Client: The target is a bacterial DUF1093 domain-containing protein: MAFTYTNSKGNTYVLHSRQTTLKNGTQQTIYFFAKEAKEGALDAVPPGYEVAESKNGLPVLKKVQK

The starting antibody Fv, numbered sequentially along each chain, is: VH: QVQLQESGPGLVKPSETLSLTCTVSGGSDDIGFYYWGWIRQPPGKGLEWIGSILAAGYAYYNPSLKSRVTISVDTSKNQFSLKMNSMTAADTAVYYCARARLGRGGIVSFIGRSEFQYWGQGTLVTVSS VL: QSALTQPPSVSGAPGQRVAISCTGSSAIIGDDNDVHWYQQLPRTAPKLLIYGNDERPSGVPDRFSGSQSGTSASLVITGLQPEDEADYFCQSYDDSLDRQVFGTGTKVTVL

Backbone model:
């Protein structure tokens, strides 16, 4: 079941990731929100991150500060 | 200062394939925190987004053009490219490449929603029978 | 087809205020998506003028301002200058089609 976030305006988003291998062999994960589930939908927020809202309510991932 | 430069043919025959390259120079920012777009403007008309690509190779296309457009990236050359099949007179336009920020702060993604901060000078492509 | 609609033209005398509207469906502006604005001088590439509804990049004069409310966004130019004569485009994201959308464009004429 995909993780969903409902913002302060009542709009619901699905969290996604995509994986890639850079030319140096390093793996990189890219996270994004979309209004519909697409390939790469996640069932939870990744460890070390929390959901925050932009000024206009768009959800974004933010690293948890220590 | 980031600079973008389009290169490719100025004239394409109907039904043939357009190939353009955008060369990126300047700047010290991590290329992985940006996405790179192609936008076109028919003479005297408005702007149309063609598509964008992440440095990781994921491309996103305008649905109206998706069937005939491919965008690719070569990070070793700081280049990204546009290929558009089956050109017609309606495709005559100035073609721009541009850079948009993927996110700000921590790992924050706005795929497809950020502004195009830097633009190339544009290159006119004419499709002539 | 639903797009971001702008007036085709607006005009003003030097020193005056002009406003440019950018109107879309709730799937474009009436949602969480930001509106960005570009200035395009004759025979040049577009230049980012306002991003995130109301933020100015470094180097853009404070006589340019943006706002968003409901399904509409607005670019305001105060203290109109002859060099402001240009085309202006809004831009946002269409959630229903997963695409970036530019407005129809507005020609600003300085009288």
């Amino acid at each position: 079941m995909a993780f969903t976030y409902t913002n302060s305006k009542g709009n619901t988003y699905v969290l996604h990731s995509r994986q890639t291998t850079l030319k140096n062999g390093t793996q990189q994960t890219i996270y994004f929100f979309a209004k519909e589930a697409k390939e790469g939908a996640l069932d939870a927020v990744p460890p070390g991150y929390e959901v925050a809202e932009s000024k206009n309510g768009l959800p974004v991932l933010k690293k948890v500060q220590k | 200062q980031v600079q973008l430069q389009e290169s490719g043919p100025g004239l394409v025959k109907p039904s043939e394939t357009l190939s353009l390259t955008c060369t990126v120079s300047g700047g010290s920012d991590d290329i992985g925190f940006y996405y790179w777009g192609w936008i076109r403007q028919p003479p005297g008309k408005g702007l149309e987004w063609i598509g964008s690509i992440l440095a990781a190779g994921y491309a996103y296309y305008n649905p109206s053009l998706k069937s005939r457009v491919t965008i690719s990236v070569d990070t070793s050359k700081n280049q990204f490219s546009l290929k558009m099949n089956s050109m017609t007179a309606a495709d005559t336009a100035v073609y721009y490449c541009a850079r948009a920020r993927l996110g700000r702060g921590g790992i924050v993604s706005f795929i497809g929603r950020s502004e195009f901060q830097y633009w190339g000078q544009g290159t006119l492509v004419t499709v002539s029978s | 087809q639903s797009a971001l609609t702008q007036p085709p033209s607006v005009s003003g005398a030097p020193g005056q205020r002009v406003a440019i509207s950018c109107t879309g469906s709730s799937a474009i502006i009436g949602d969480d998506n930001d509106v960005h604005w570009y200035q395009q001088l004759p025979r040049t590439a577009p230049k980012l003028l306002i991003y995130g509804n109301d933020e100015r990049p470094s180097g853009v004069p404070d006589r340019f301002s943006g706002s968003q409310s409901g399904t509409s966004a607005s670019l305001v130019i105060t203290g109109l200058q002859p060099e402001d004569e240009a085309d202006y485009f809004c831009q946002s994201y269409d959630d229903s089609l997963d695409r970036q959308v530019f407005g129809t464009g507005t020609k600003v004429t300085v009288l």

Consultant: All structures and binding outcomes here are computational predictions, and none has been measured.

Client: What does VH R113N, in CDR-H3, do?

Consultant: The modelled interface improves, making this candidate the incumbent. Asparagine rests against target L58 as arginine did, and a small neutral residue may suit that hydrophobic neighbour better. VH S109 gains hydrogen bonds to the backbone of target F33 and P59, and VH F110 reaches A34.

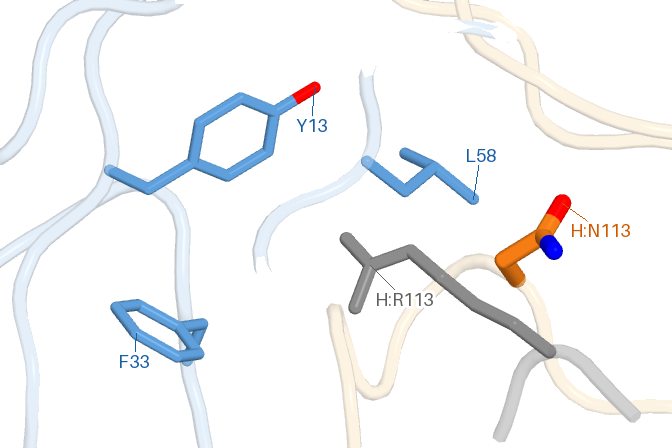
VH R113N near target Y13, F33 and L58, with the old side chain gray, the new one orange and target residues blue. Dashes in these pictures mark polar contacts in a single prediction; only those that persist from model to model count as bonds in the text.

Client: How about VH S109R/I111Y with VL D32Q/N53Q?

Consultant: It ranks lower, so the incumbent stays. VH S109 and I111 were bonded to the target's F33 backbone, and VL D32 to N7, N11, Y13 and K9; VL N53 only grazed N56. The candidate has no reliable placement, so its contacts cannot be read or any mutation singled out.

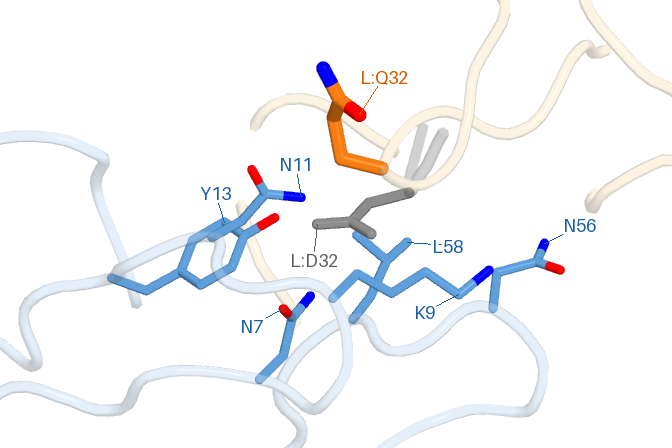
VL D32Q with target N7, K9, N11, Y13, N56 and L58.

Client: And VL R99A, in CDR-L3?

Consultant: The prediction is essentially unchanged, and we keep arginine. Neither side chain makes steady contact with the target.

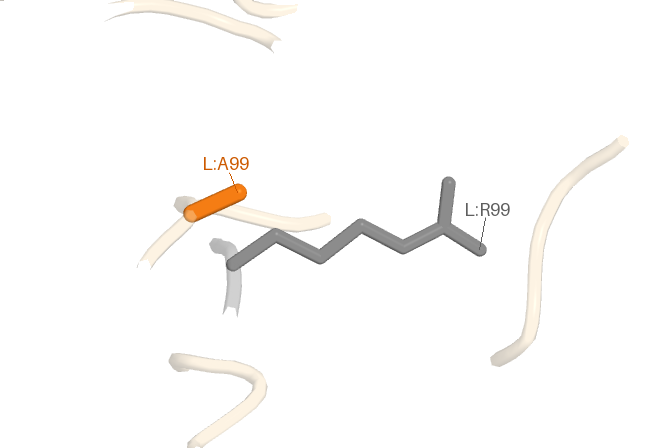
VL R99A, with no target residue close enough to draw.

Client: What about VH D29R/S109V?

Consultant: The pair is predicted to bind worse and is dropped. VH D29 had no steady contact, while valine lacks the hydroxyl that VH S109 can offer the target's P59 backbone. That loss is a plausible cause, but the pose is too uncertain to tell.

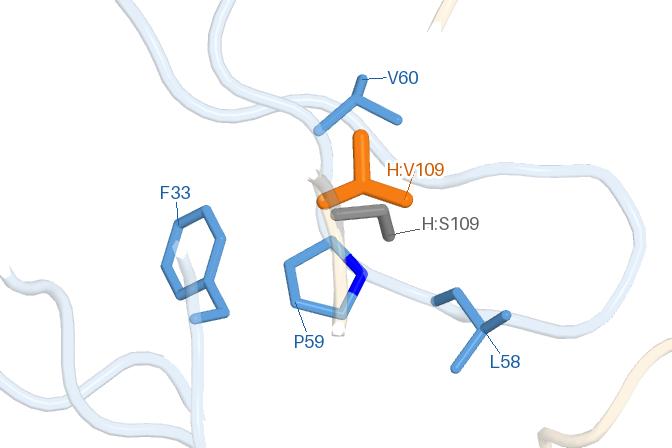
VH S109V beside target F33, L58, P59 and V60.

Client: Suppose we combine VH G105D with VL D32L?

Consultant: That comes out ahead in the prediction and becomes the incumbent. In CDR-L1, leucine gives up aspartate's hydrogen bonds and its salt bridge to target K9, lying against N11, G57 and L58 instead. VH G105 brushed target Q28 and T29; its replacement has no steady partner. Meanwhile VH Y58 gains contact with target H16, A34 and the E36 backbone. Neither mutation can take the credit alone.

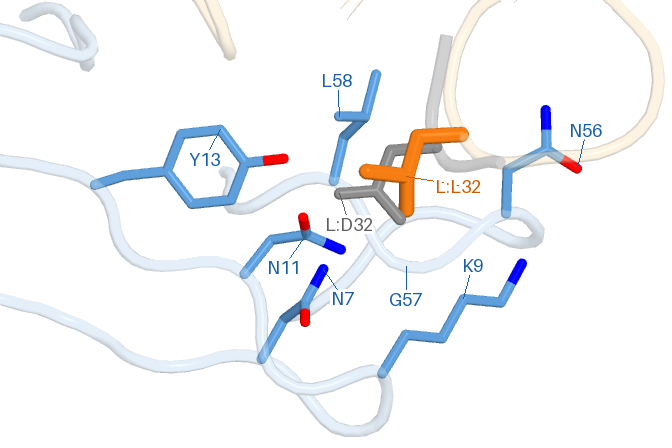
VL D32L among target N7, K9, N11, Y13, N56, G57 and L58.

Client: Does VH Y60F, in CDR-H2, make a difference?

Consultant: The modelled interface deteriorates, so tyrosine stays. Neither ring steadily touches the target, but VH Y58 loses target H16 and E36, and VH A59 loses its backbone bond to K38. The hydroxyl may help position the loop.

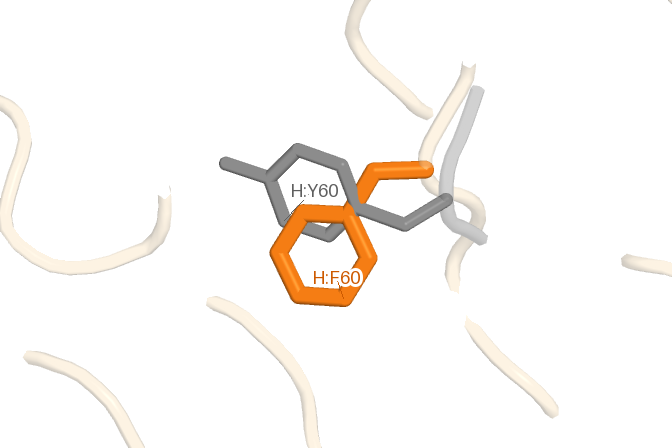
VH Y60F, with no target residue within drawing range.

Client: What happens with VH D30G/A59T/R104E plus VL L32D?

Consultant: This candidate ranks higher and takes over as incumbent. The restored VL aspartate bonds to target N7, N11 and Y13 while keeping leucine's contacts. In CDR-H1, glycine surrenders VH D30's grip on target L22 and K23, but VH D29 and G32 gain backbone bonds to K23 and T20, perhaps because the loop bends more freely. VH T59 only skims target K38, where alanine bonded, and VH 104 makes no steady contact either way. The individual contributions remain unresolved.

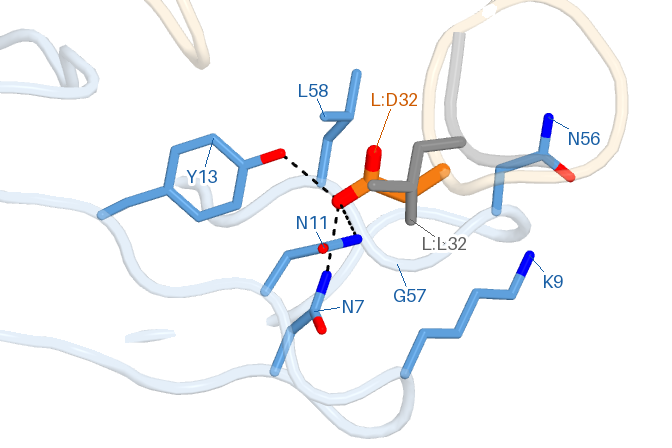
VL L32D amid target N7, K9, N11, Y13, N56, G57 and L58.

Client: And VH S28D/F33L/F110L with VL D32W?

Consultant: It falls far behind in the prediction and is discarded. VH F110 touched target Y13, A34, K35 and L58; leucine keeps only L58. VL W32 abandons the hydrogen-bond network to lie against target K9 and N56. VH L33 trades target Q28 for I30, and VH 28 still just grazes K23. Disturbing both the aromatic contact and the polar network probably matters most.

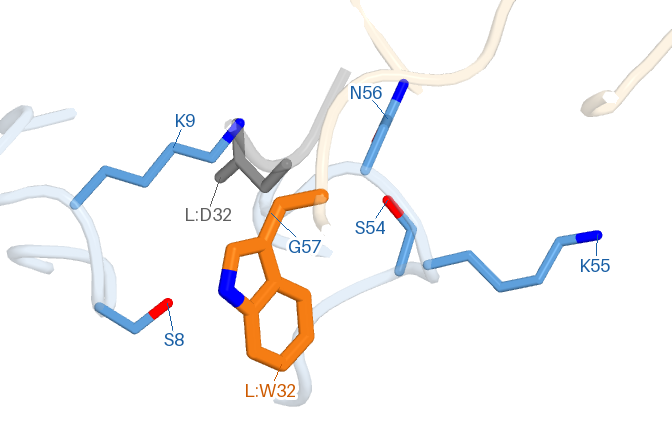
VL D32W near target S8, K9, S54, K55, N56 and G57, with the old binder laid onto the new pose.

Client: How does VH I111N with VL D34F fare?

Consultant: It is predicted to weaken binding, and the incumbent holds. VH I111 lay against target F32 and A34 and paired with the F33 backbone; asparagine touches only L58. VL F34 replaces a hydrogen bond to target N56 with packing against K55, N56 and L58. The pose shifts and CDR-H1 loses backbone bonds. Either swap could be a chemical mismatch, since one makes a hydrophobic contact polar and the other does the reverse.

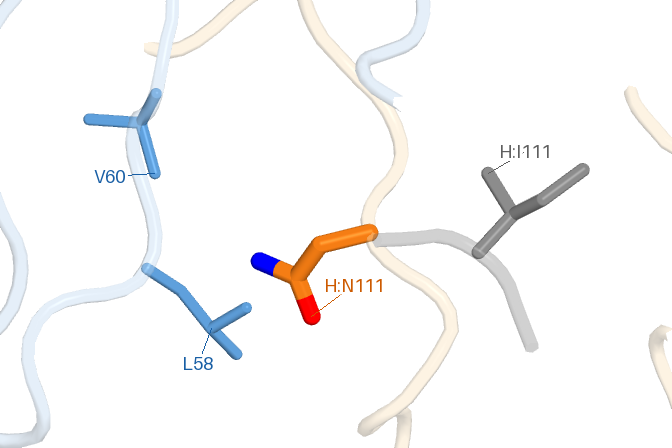
VH I111N near target L58 and V60, with the old binder superposed on the new pose.

Client: What of VH S109V/F110Y?

Consultant: The candidate ranks lower and is set aside. Tyrosine keeps all of phenylalanine's target partners, whereas valine exchanges serine's bonds to target F33 and P59 for nonpolar contact with L58 and V60. That points toward valine, though neither mutation is isolated.

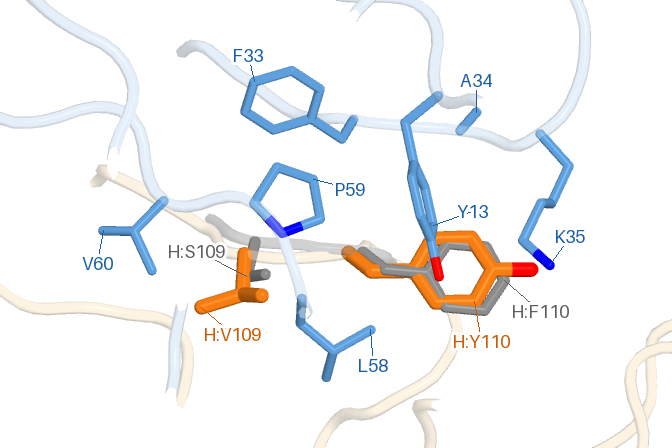
VH S109V/F110Y with target Y13, F33, A34, K35, L58, P59 and V60.

Client: Do VH A100G/S114I/Q117E change anything?

Consultant: Together they are predicted to strengthen binding, and they join the incumbent. None of these CDR-H3 positions steadily touches the target before or after, so contacts do not explain the gain. An effect on loop shape is possible.

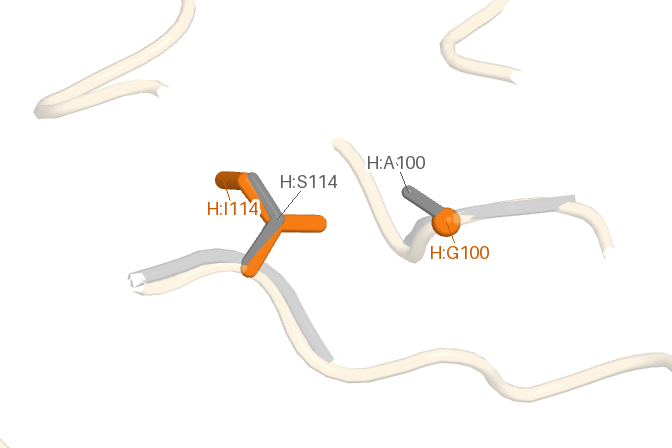
VH A100G/S114I, with no target residue near enough to show.

Client: And VH S109W by itself?

Consultant: The modelled interface deteriorates sharply, so serine stays. Its bonds to target F33 and P59 vanish, and tryptophan merely brushes F32, F33 and P59. This site appears to need a small hydrogen-bond donor that lets the backbones approach, which also fits the arginine and valine candidates.

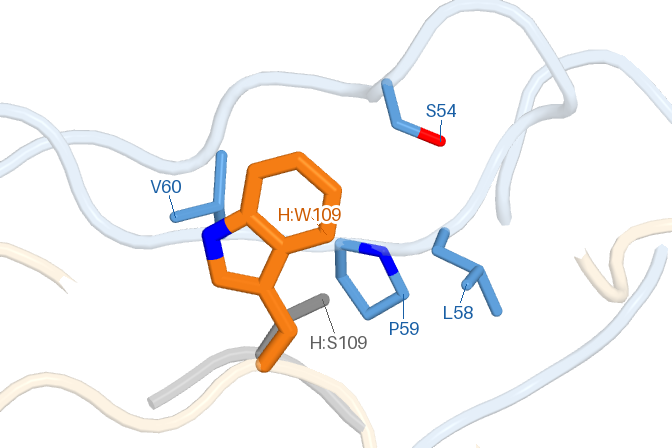
VH S109W beside target S54, L58, P59 and V60.

Client: What does VL D32N do?

Consultant: It ranks about level, and the incumbent keeps aspartate. Asparagine preserves the hydrogen bonds to target N7, N11 and Y13, though packing against N11, G57 and L58 fades. The negative charge therefore seems dispensable.

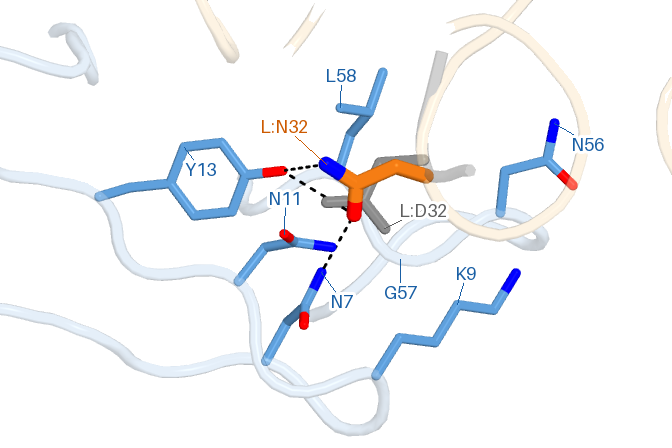
VL D32N facing target N7, K9, N11, Y13, N56, G57 and L58.

Client: How about VH S28G/F110L?

Consultant: That is predicted to bind far worse and is not kept. Glycine removes a faint touch on target K23, and neighbouring VH G27 loses its bond there. Leucine retains target Y13 and L58 and adds F33, but loses A34 and K35. The missing ring is the likelier cause, though the mutations come together.

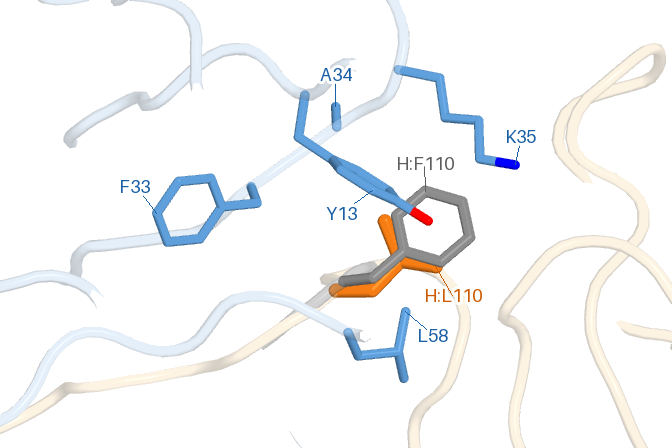
VH F110L against target Y13, F33, A34, K35 and L58.

Client: And VH F110V alone?

Consultant: It ranks far lower, so phenylalanine remains. Valine touches target Y13, L58 and P59 but misses A34 and K35, and VH I111 also loses A34. As the leucine candidates suggest, a smaller aliphatic side chain seems unable to span this site.

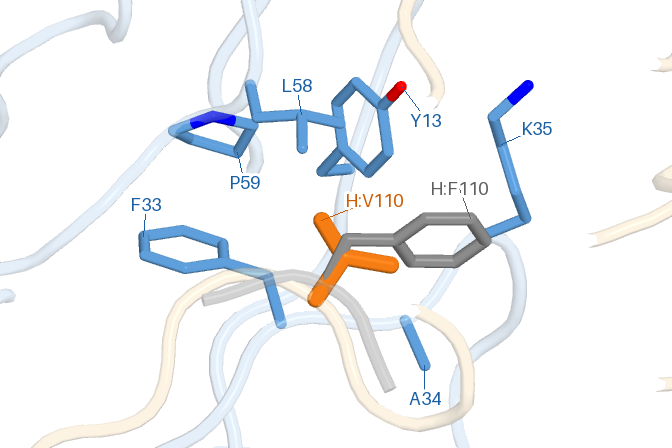
VH F110V with target Y13, F33, A34, K35, L58 and P59.

Client: What about VH A55V, in CDR-H2?

Consultant: It comes out behind in the prediction, and alanine stays. Valine keeps contact with target R18 and I30 and adds T20, but the backbone bond to R18 disappears. Its branching probably holds the loop too far away.

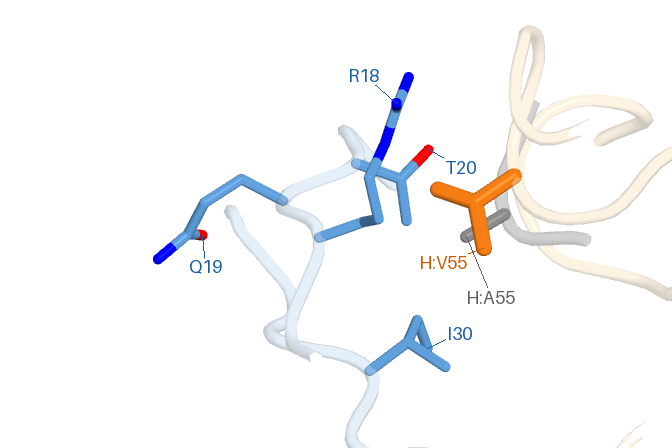
VH A55V near target R18, Q19, T20 and I30.

Client: How does VH I107Y/S109W/I111L do?

Consultant: The modelled interface is much poorer, and the incumbent stands. VH Y107 leaves target L61 and just skims Y31, VH W109 has no steady contact, and VH L111 only grazes F33, losing F32 and A34. Nearby VH D105 and G106 lose backbone bonds too. S109W is very damaging alone, so the other mutations cannot be judged.

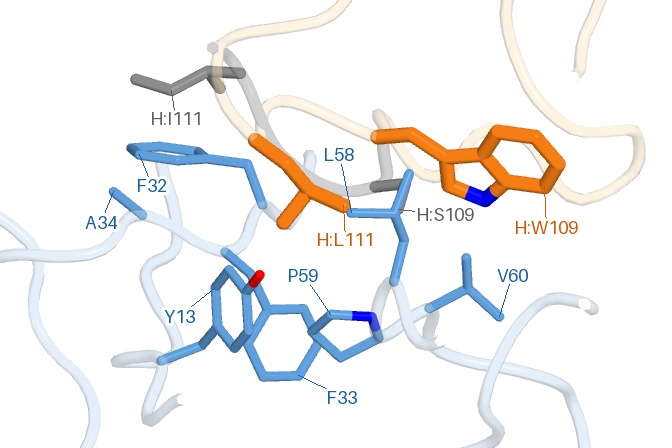
VH S109W/I111L with target Y13, F32, F33, A34, L58, P59 and V60.

Client: Which design is best overall?

Consultant: The incumbent carrying VH D30G/A59T/A100G/R104E/G105D/R113N/S114I/Q117E, with VL back at its starting sequence. It ranks far above the start, with a confidently predicted interface: VH: QVQLQESGPGLVKPSETLSLTCTVSGGSDGIGFYYWGWIRQPPGKGLEWIGSILAAGYTYYNPSLKSRVTISVDTSKNQFSLKMNSMTAADTAVYYCARGRLGEDGIVSFIGNIEFEYWGQGTLVTVSS VL: QSALTQPPSVSGAPGQRVAISCTGSSAIIGDDNDVHWYQQLPRTAPKLLIYGNDERPSGVPDRFSGSQSGTSASLVITGLQPEDEADYFCQSYDDSLDRQVFGTGTKVTVL

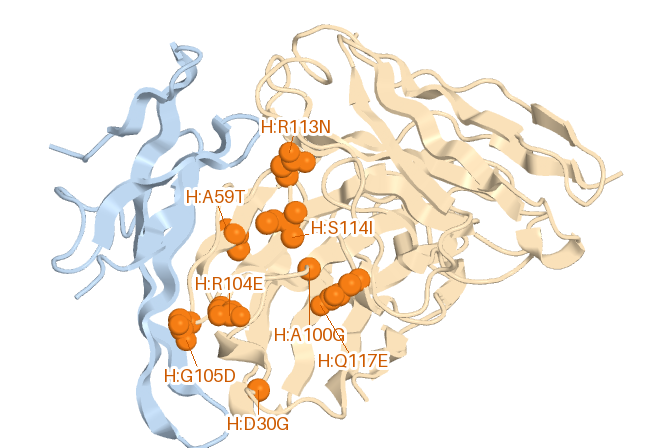
The final complex, target pale blue and binder pale orange, with side chains that differ from the start as orange spheres.

Client: So what does this target want from a binder?

Consultant: The predictions favor a CDR-H3 that pairs backbone to backbone with the target's strand, VH G106 and V108 meeting Y31, and VH S109 and I111 meeting F33. They favor small, polar serine at VH 109 and an aromatic ring at VH 110 spanning target Y13, A34, K35 and L58. Phenylalanine is the best supported there, with tyrosine unresolved. Hydrophobic VH I107, V108 and I111 cover target L61, F32 and A34, and asparagine is preferred to arginine at VH 113.

Around that core, CDR-H1 makes backbone bonds to target T20 and K23, and small VH A55 does so to R18. VH D105 and VL D95 form salt bridges with target K63 and K35. At VL 32, aspartate or asparagine suits target N7, N11 and Y13, although leucine also appears in an improved candidate.

The predictions argue against bulk or branching at VH 109 and 55, smaller aliphatic residues at VH 110, and removing the hydroxyl of VH Y60. Extra packing is a poor trade when it costs a hydrogen bond to this target's backbone.